Student: The target is a sulfhydryl oxidase from Dinophyceae, possibly a single domain of it, and the binder is an antibody Fv.

Target sequence: MGAGGLLRWGSGHGDGARPRPPDRVDIGRAAWRYVHSMAAHYPKQPTACDKEDALLWLRAFVQLYPCGLCSREFVEVCSDLPPRLGSRGEYAMWWCEAHNRVRDDLSQPLYRCEMPKLLASGRAGGVIEA

Starting design: VH: QVQLQQSAAELARPGASVKMSCKASGYTFTSYVIHWIKQRPGQGLEWIGYIDPEYGDTEYNQKFRDKTTLTADKSSSTAYMQLSSLTSEDSAVYYCARKSKGIPILKYWGQGTLVTVSA VL: QAVVTQESALTTSPGETVTLTCRSSTGTFTNTNLPNWVQEKPDHLFTGLIGGTDNRAPGVPARFSGSLIGDKAALTITGAQTEDEAIYFCALLDLFFWVFGGGTKLTVL

Structure prediction before any mutation:
């Protein structure tokens, strides 16, 4: 099983329109879901190696993200708000704040970044209010 | 108007330390990272590192990690750079700089602090 | 780490169009490693001009434009003025690490 998608093609036309590949919104939702969960599982007391791994991962993730404009815009966010890698709490809060910078750029409602919710699986039960 | 005002030139002996300052005005100090850059005569610019004044987080170019300490004081809106164990290679002009909002460019620069290391 | 290469010097005349170039040792520019341009005027007066290849910073005159030409970045000054005599640095932003070129000294005679 490769790392590729397992989408089924050939749903037909009309009311059964062919399934589409994930668009930018679908990919964005999946990516945010992943990174918030990842941050909630970051080490509470990271080693120097843990911090280096997180930084290398972030650099590669942003560079390989399948939307070049999105990648460029996120680099700008990181240049304004560098990742905080010193603890699980700081890393989870940073991802929430970085996500809000992107929400603001898209004119979306901001999420209220509260540590207990971020650590309880990233966004335990939170709903973004408009 | 964004302004970064740096401290006066320093004259130091080899082995000593110097600490220079970069006082920010015209914006909310804690909202922007402060970058530090070195310029030697006849050589280009070298990025030294940054400090995030809100959280105190720093990162350094590996070349400068053992040479440099970056700090910031929120109450005075001032960033500091300390250079230790000075050698002639440290003789340079040092700048602080801040990024433009929404564009990945160091728009705003201080006037530079000249450090001269001589025996 | 990347090495950024620029012309050491260029000469132009007032009213002429001049193009400065920039190349990275890592090859082509990517959407996450786009070129930026900084101007140094006499007495260490630095200001950022263009970021993200082609975005002018606030207050930068319209005669300054940025582009990609093949595997090079370009800063073009359309209708150069005597006040544009300066050193121009190409810079790459790799997440939050900056890498600078050696700078191009532009003389306007």
């Amino acid at each position: 099983m490769g790392a590729g998608g397992l989408l089924r093609w050939g749903s037909g036309h009309g009311d059964g329109a062919r399934p589409r590949p994930p668009d930018r919104v679908d990919i964005g939702r999946a990516a945010w879901r992943y990174v918030h969960s990842m941050a909630a599982h970051y080490p509470k007391q990271p080693t120097a190696c843990d911090k280096e791994d997180a930084l290398l991962w972030l650099r590669a993730f942003v560079q390989l993200y399948p939307c070049g404009l999105c990648s460029r815009e996120f680099v700008e966010v990181c240049s304004d708000l560098p990742p905080r890698l010193g603890s699980r709490g700081e890393y989870a809060m940073w991802w929430c704040e970085a996500h809000n910078r992107v929400r603001d750029d898209l004119s979306q409602p901001l999420y209220r970044c509260e540590m207990p919710k971020l650590l309880a699986s990233g966004r335990a039960g939170g709903v973004i209010e408009a | 108007q964004v302004q970064l005002q740096q401290s006066a030139a320093e004259l130091a002996r080899p082995g000593a330390s110097v600490k220079m300052s970069c006082k920010a005005s015209g914006y909310t100090f804690t909202s922007y990272v402060i970058h530090w850059i070195k310029q030697r005569p006849g050589q280009g610019l070298e990025w030294i590192g940054y400090i995030d004044p809100e959280y105190g987080d720093t990162e350094y170019n590996q070349k400068f990690r053992d040479k440099t300490t970056l700090t910031a004081d929120k109450s005075s809106s001032t960033a500091y750079m300390q250079l230790s164990s000075l050698t002639s290679e440290d003789s340079a002009v040092y700048y602080c700089a801040r990024k433009s909002k929404g564009i990945p460019i160091l728009k705003y620069w201080g006037q530079g602090t000249l450090v001269t290391v001589s025996a | 780490q990347a090495v950024v290469t620029q012309e050491s010097a260029l000469t132009t005349s007032p009213g002429e169009t001049v193009t400065l170039t920039c190349r990275s040792s890592t090859g082509t520019f990517t959407n996450t490693n786009l070129p930026n341009w900084v101007q140094e005027k006499p007495d260490h007066l630095f200001t950022g001009l263009i970021g993200g290849t082609d975005n002018r910073a606030p207050g930068v005159p319209a005669r300054f434009s940025g582009s990609l030409i093949g595997d090079k970045a370009a800063l073009t000054i359309t209708g150069a003025q005597t006040e544009d005599e300066a050193i121009y640095f190409c810079a790459l932003l790799d997440l939050f690490f900056w890498v600078f070129g050696g700078g191009t000294k532009l003389t306007v005679l």

Where is the binding site?

Tutor: It covers a mostly helical surface from L55 to D80, the adjoining loop from L81 to L85, and E97. Hydrophobic side chains lie among charged ones such as R59, R72, E76 and D80. Every structure and binding effect here is computed, not measured. Target residues carry no prefix, while H: and L: mark the antibody's heavy and light chains, each numbered sequentially rather than by an antibody scheme. Each design is built on and compared with the best so far, the incumbent.

Student: What does H:G102->F + L:T30->L do?

Tutor: H:G102 only grazes E76, and L:T30 only grazes Q63. The pair brings a large predicted loss, so the starting design remains the incumbent. No reliable binding pose emerges. There may be too little room for larger side chains, or CDR-H3 may need glycine's flexibility, but neither mutation can be blamed alone.

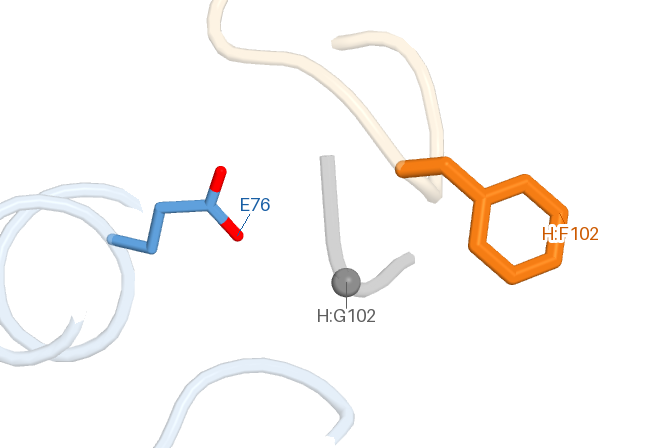
H:G102->F is shown beside E76, with the old side chain gray, the new one orange and the target blue. Dashes in these pictures mark polar contacts in a single prediction; the text follows the consensus of the predictions, so the two can differ.

Student: What about L:T32->L?

Tutor: This CDR-L1 threonine nestles against V62, Q63, S71 and V75. With leucine, the design is predicted to bind more weakly and is set aside. Its placement on the target is uncertain, perhaps because the longer side chain overfills that space.

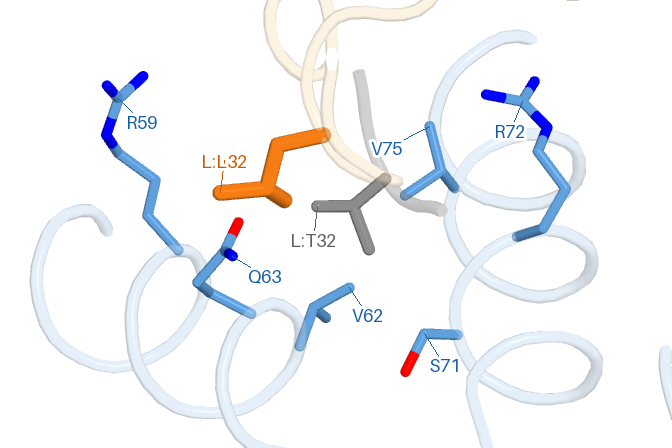
L:T32->L is shown among R59, V62, Q63, S71, R72 and V75.

Student: And H:V33->H + L:T32->L?

Tutor: H:V33 in CDR-H1 rests on P82, while L:T32 has the helical contacts just described. This combination is predicted to destabilize the complex greatly, and it is dropped. Again there is no dependable pose. Since it fares worse than leucine alone, a larger, polar histidine probably suits the proline ring less well than valine does.

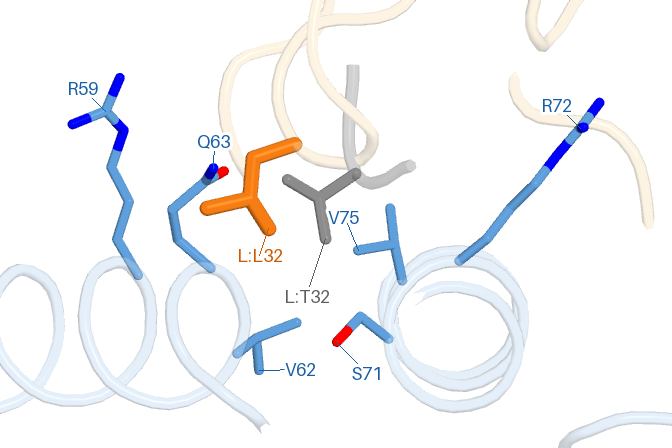
The L:T32->L mutation of this pair appears with R59, V62, Q63, S71, R72 and V75.

Student: How does H:D52->L + L:F96->M fare?

Tutor: H:D52 in CDR-H2 just brushes P82, and L:F96 in CDR-L3 lies against L55 and P83. The design is predicted to bind more tightly and becomes the incumbent. H:L52 lightly touches L81 and P82, while L:M96 keeps the phenylalanine's partners and adds P82. Removing a charge beside a nonpolar loop could help, as could methionine's flexibility, but their contributions can't be separated. Meanwhile, H:D57 now lies near the similarly charged E90.

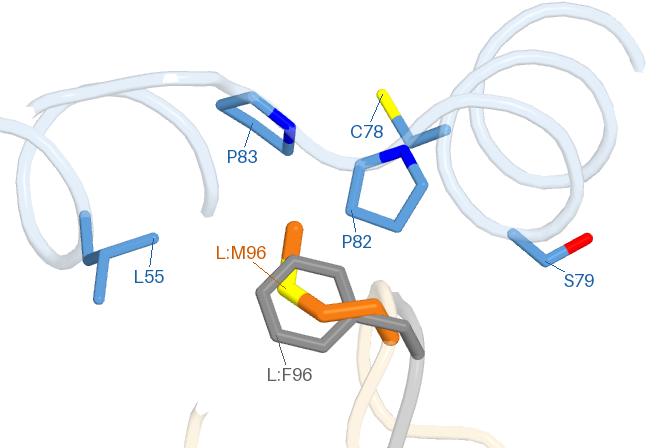
L:F96->M is shown with L55, C78, S79, P82 and P83.

Student: What happens with H:I103->A?

Tutor: H:I103 in CDR-H3 makes only glancing contact with E76. Predicted binding is essentially unchanged, so the incumbent stays. Alanine skims E76 too. Elsewhere, L:T30 and L:T32 gain contacts with Q63, and L:D94 loses its packing against R59. The isoleucine's bulk seems to contribute little.

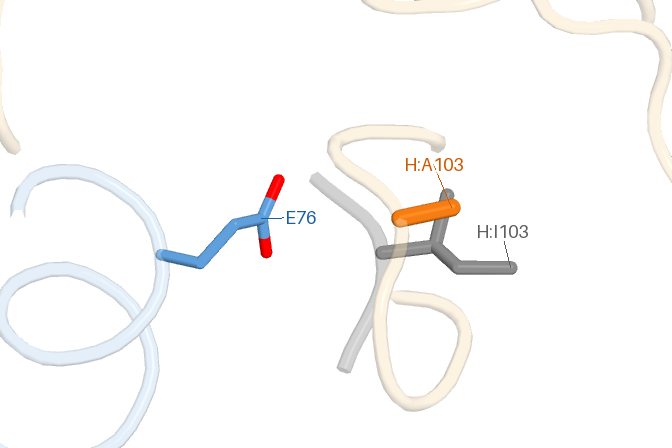
H:I103->A is shown next to E76.

Student: And L:N31->A?

Tutor: In the incumbent, this CDR-L1 asparagine hydrogen-bonds to the backbone of G68 and leans on G68 and R72. The prediction is about level, and the mutation isn't kept. Alanine only brushes Q63, S71, R72 and V75, but L:T30 gains a hydrogen bond and packing with Q63, and L:F97 meets the target's L55. Those contacts may compensate.

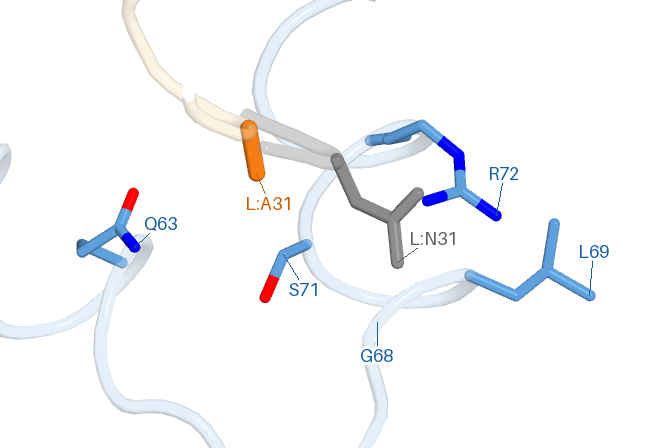
L:N31->A appears with Q63, G68, L69, S71 and R72.

Student: What does L:L95->Y do?

Tutor: L:L95 in CDR-L3 sits against L58, R59 and C78. With tyrosine, the design is predicted to bind far more weakly, and the incumbent stands. No trustworthy pose remains to inspect. A plausible reading is that this largely nonpolar patch fits leucine but can't accommodate a long, rigid ring with a polar tip.

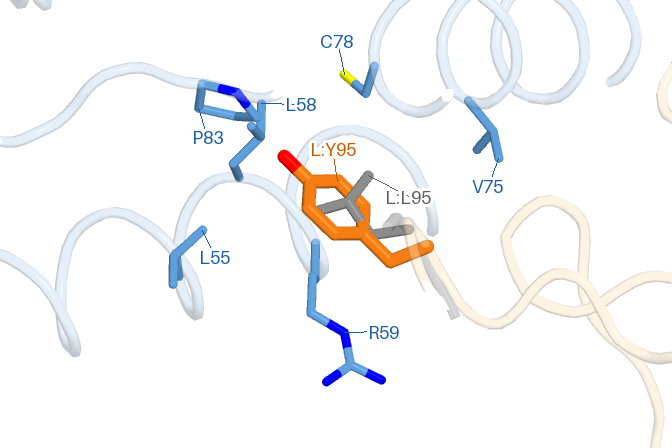
L:L95->Y is shown among L55, L58, R59, V75, C78 and P83.

Student: How about H:Y55->L?

Tutor: This CDR-H2 tyrosine lies along R84 and hydrogen-bonds to E97. Replacing it gives a predicted loss, so tyrosine stays. Leucine still contacts R84 but has no hydroxyl to offer E97, which suggests that the hydrogen bond matters. An aromatic ring may also be a better partner for arginine's flat, charged end.

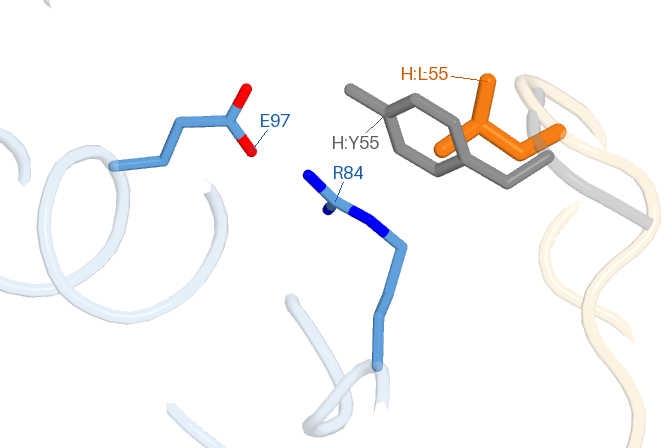
H:Y55->L is shown with R84 and E97.

Student: What comes of L:D94->G?

Tutor: L:D94 in CDR-L3 presses against R59 and forms a salt bridge with it. The mutation is predicted to destabilize the complex and is discarded. Glycine merely grazes V75, and new contacts from L:T30 to Q63 and from L:N31 to S71 and R72 apparently don't make up the difference. The missing charge pair is the likely cost, though glycine could also loosen the loop.

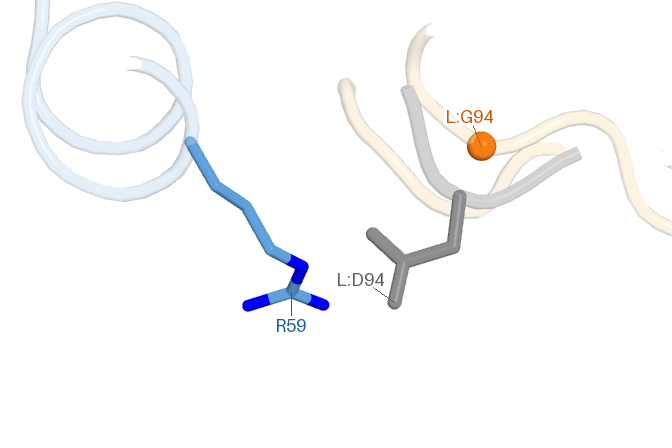
L:D94->G is shown beside R59.

Student: And L:N55->R?

Tutor: L:N55 in CDR-L2 has no consistent contact with the target. The result is a predicted gain, making this design the incumbent. Arginine reaches E76 to form a salt bridge, although it also approaches the positive R72. L:T30 and L:T32 gain hydrogen bonds to Q63, while L:D94 loses packing against R59. The new bridge is one possible reason, but the shifts elsewhere could matter too.

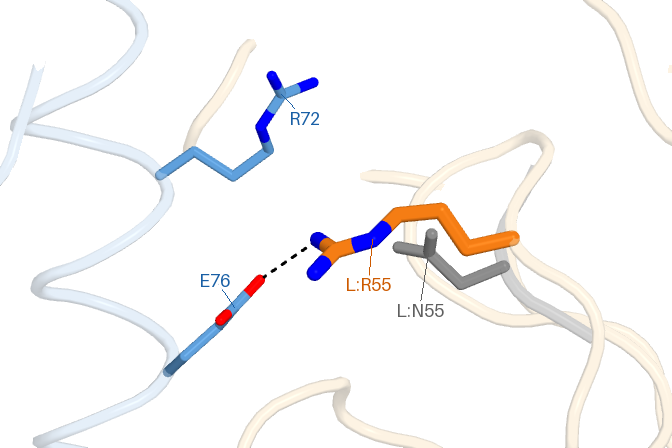
L:N55->R appears with R72 and E76.

Student: What does L:M96->Y do?

Tutor: L:M96 touches L55, P82 and P83. Tyrosine causes a large predicted loss, so methionine is retained. The ring meets the same residues, so its own contacts don't explain the result. However, hydrogen bonds from H:K99 to S79 and from the H:G102 backbone to D80 disappear, and L:R55 is no longer close to R72. Since phenylalanine is accommodated in the starting design, the added hydroxyl may be what nudges the interface out of register.

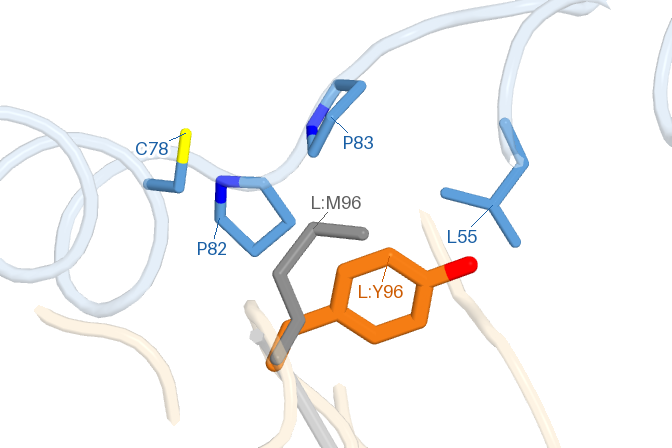
L:M96->Y is shown with L55, C78, P82 and P83.

Student: How does H:D57->N fare?

Tutor: H:D57 in CDR-H2 rests against R84. The design is predicted to bind more tightly and takes over as the incumbent. Asparagine keeps that contact and hydrogen-bonds to the backbone of P82. H:L52 also settles onto L81 and P82, and H:V33 onto D80. The likely advantage is that an amide can donate a hydrogen bond to a backbone carbonyl, which a charged aspartate cannot. Neutrality may also ease any repulsion from E90.

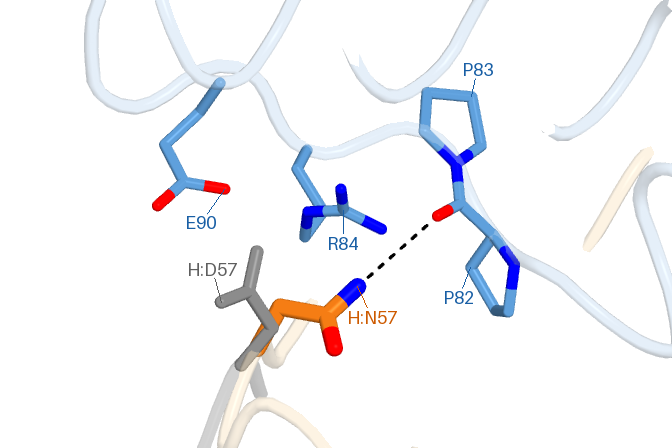
H:D57->N is shown with P82, P83, R84 and E90.

Student: What about L:T28->A + L:T32->A?

Tutor: L:T28 makes no lasting target contact, whereas L:T32 touches V62, Q63, S71 and V75 and hydrogen-bonds to Q63. Predicted binding hardly moves, and the incumbent holds. L:A28 stays unengaged, and L:A32 retains V62 and Q63. Taken with the leucine result, this suggests that staying small matters more at L:T32 than the hydroxyl does.

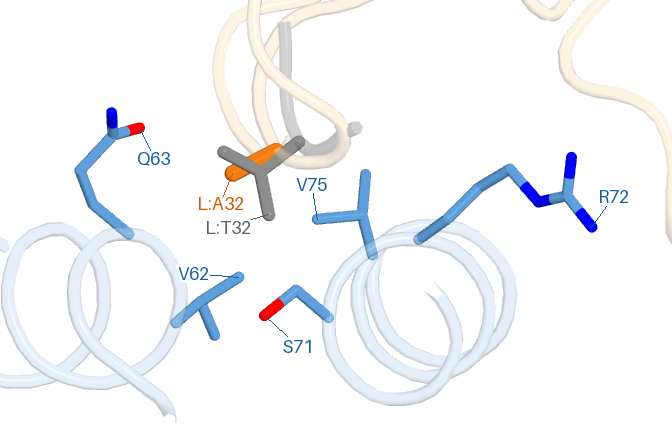
L:T32->A appears among V62, Q63, S71, R72 and V75.

Student: And H:Y55->E + H:P104->R?

Tutor: H:Y55 engages R84 and E97, while H:P104 in CDR-H3 only skims E76. Together the mutations are predicted to destabilize the complex severely, and neither is kept. The pose becomes unreliable. Glutamate might repel E97, and arginine might reshape the loop or repel R72, but the effects can't be disentangled.

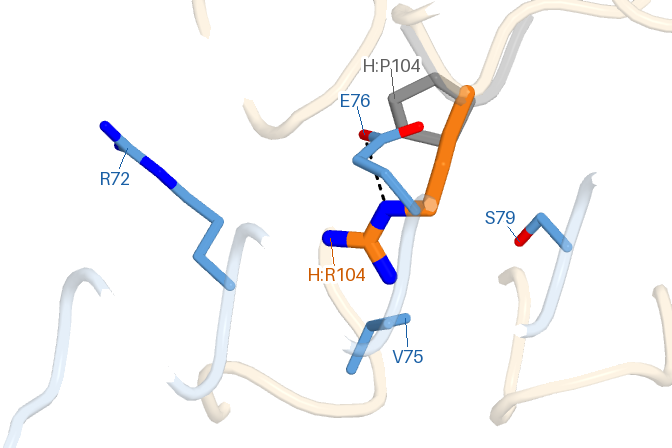
H:P104->R is shown with R72, V75, E76 and S79.

Student: What happens with L:R55->H?

Tutor: L:R55 pairs with E76 while lying near R72. There is no clear predicted change, so arginine stays. Histidine makes no persistent target contact, which argues against the salt bridge being essential. Losing an attraction and a repulsion together may balance out, but the contacts don't explain why histidine matches arginine when asparagine falls short.

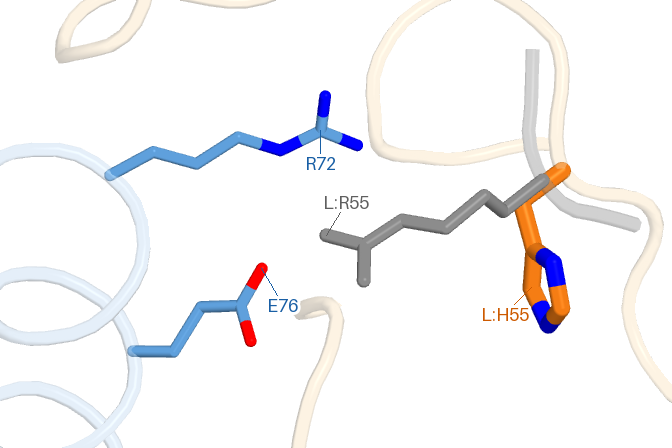
L:R55->H is shown beside R72 and E76.

Student: Which design is best overall?

Tutor: The one carrying H:D52->L + H:D57->N + L:N55->R + L:F96->M. It is predicted to bind far more tightly than the starting design, and its interface is modelled with confidence.

Final design: VH: QVQLQQSAAELARPGASVKMSCKASGYTFTSYVIHWIKQRPGQGLEWIGYILPEYGNTEYNQKFRDKTTLTADKSSSTAYMQLSSLTSEDSAVYYCARKSKGIPILKYWGQGTLVTVSA VL: QAVVTQESALTTSPGETVTLTCRSSTGTFTNTNLPNWVQEKPDHLFTGLIGGTDRRAPGVPARFSGSLIGDKAALTITGAQTEDEAIYFCALLDLMFWVFGGGTKLTVL

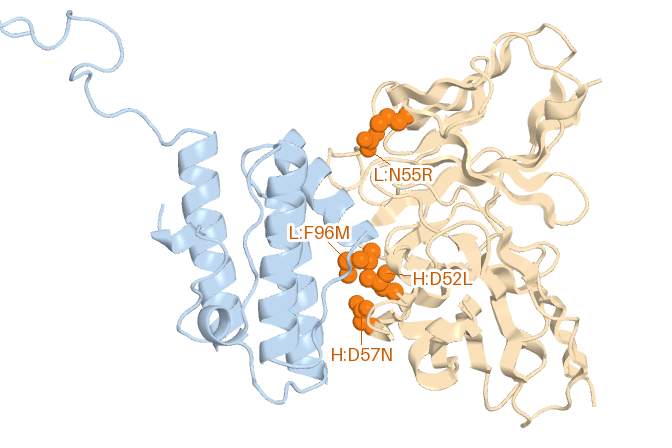
The whole final complex is shown with the target pale blue, the binder pale orange and the side chains that differ from the start as orange spheres.

Student: So what does this target want from a binder?

Tutor: Around the target's loop, the predictions favor nonpolar contact: H:V33, H:Y50 and H:L52 against P82, and a flexible L:M96 against C78, P82 and P83. Nearby, they favor leucine at L:L95 against L58, R59 and C78. The favored polar partners are a neutral hydrogen-bond donor at H:N57 for the P82 backbone, a hydroxyl-bearing ring at H:Y55 for R84 and E97, and an acid at L:D94 for R59. H:K99 also pairs with D80, though no mutation tests it. Arginine or histidine serves at L:R55, and alanine is tolerated at H:I103, L:N31 and L:T32.

The predictions disfavor stripping the polar groups from H:Y55 or L:D94, placing tyrosine at L:L95 or L:M96, and adding bulk at L:T32 or, probably, H:V33.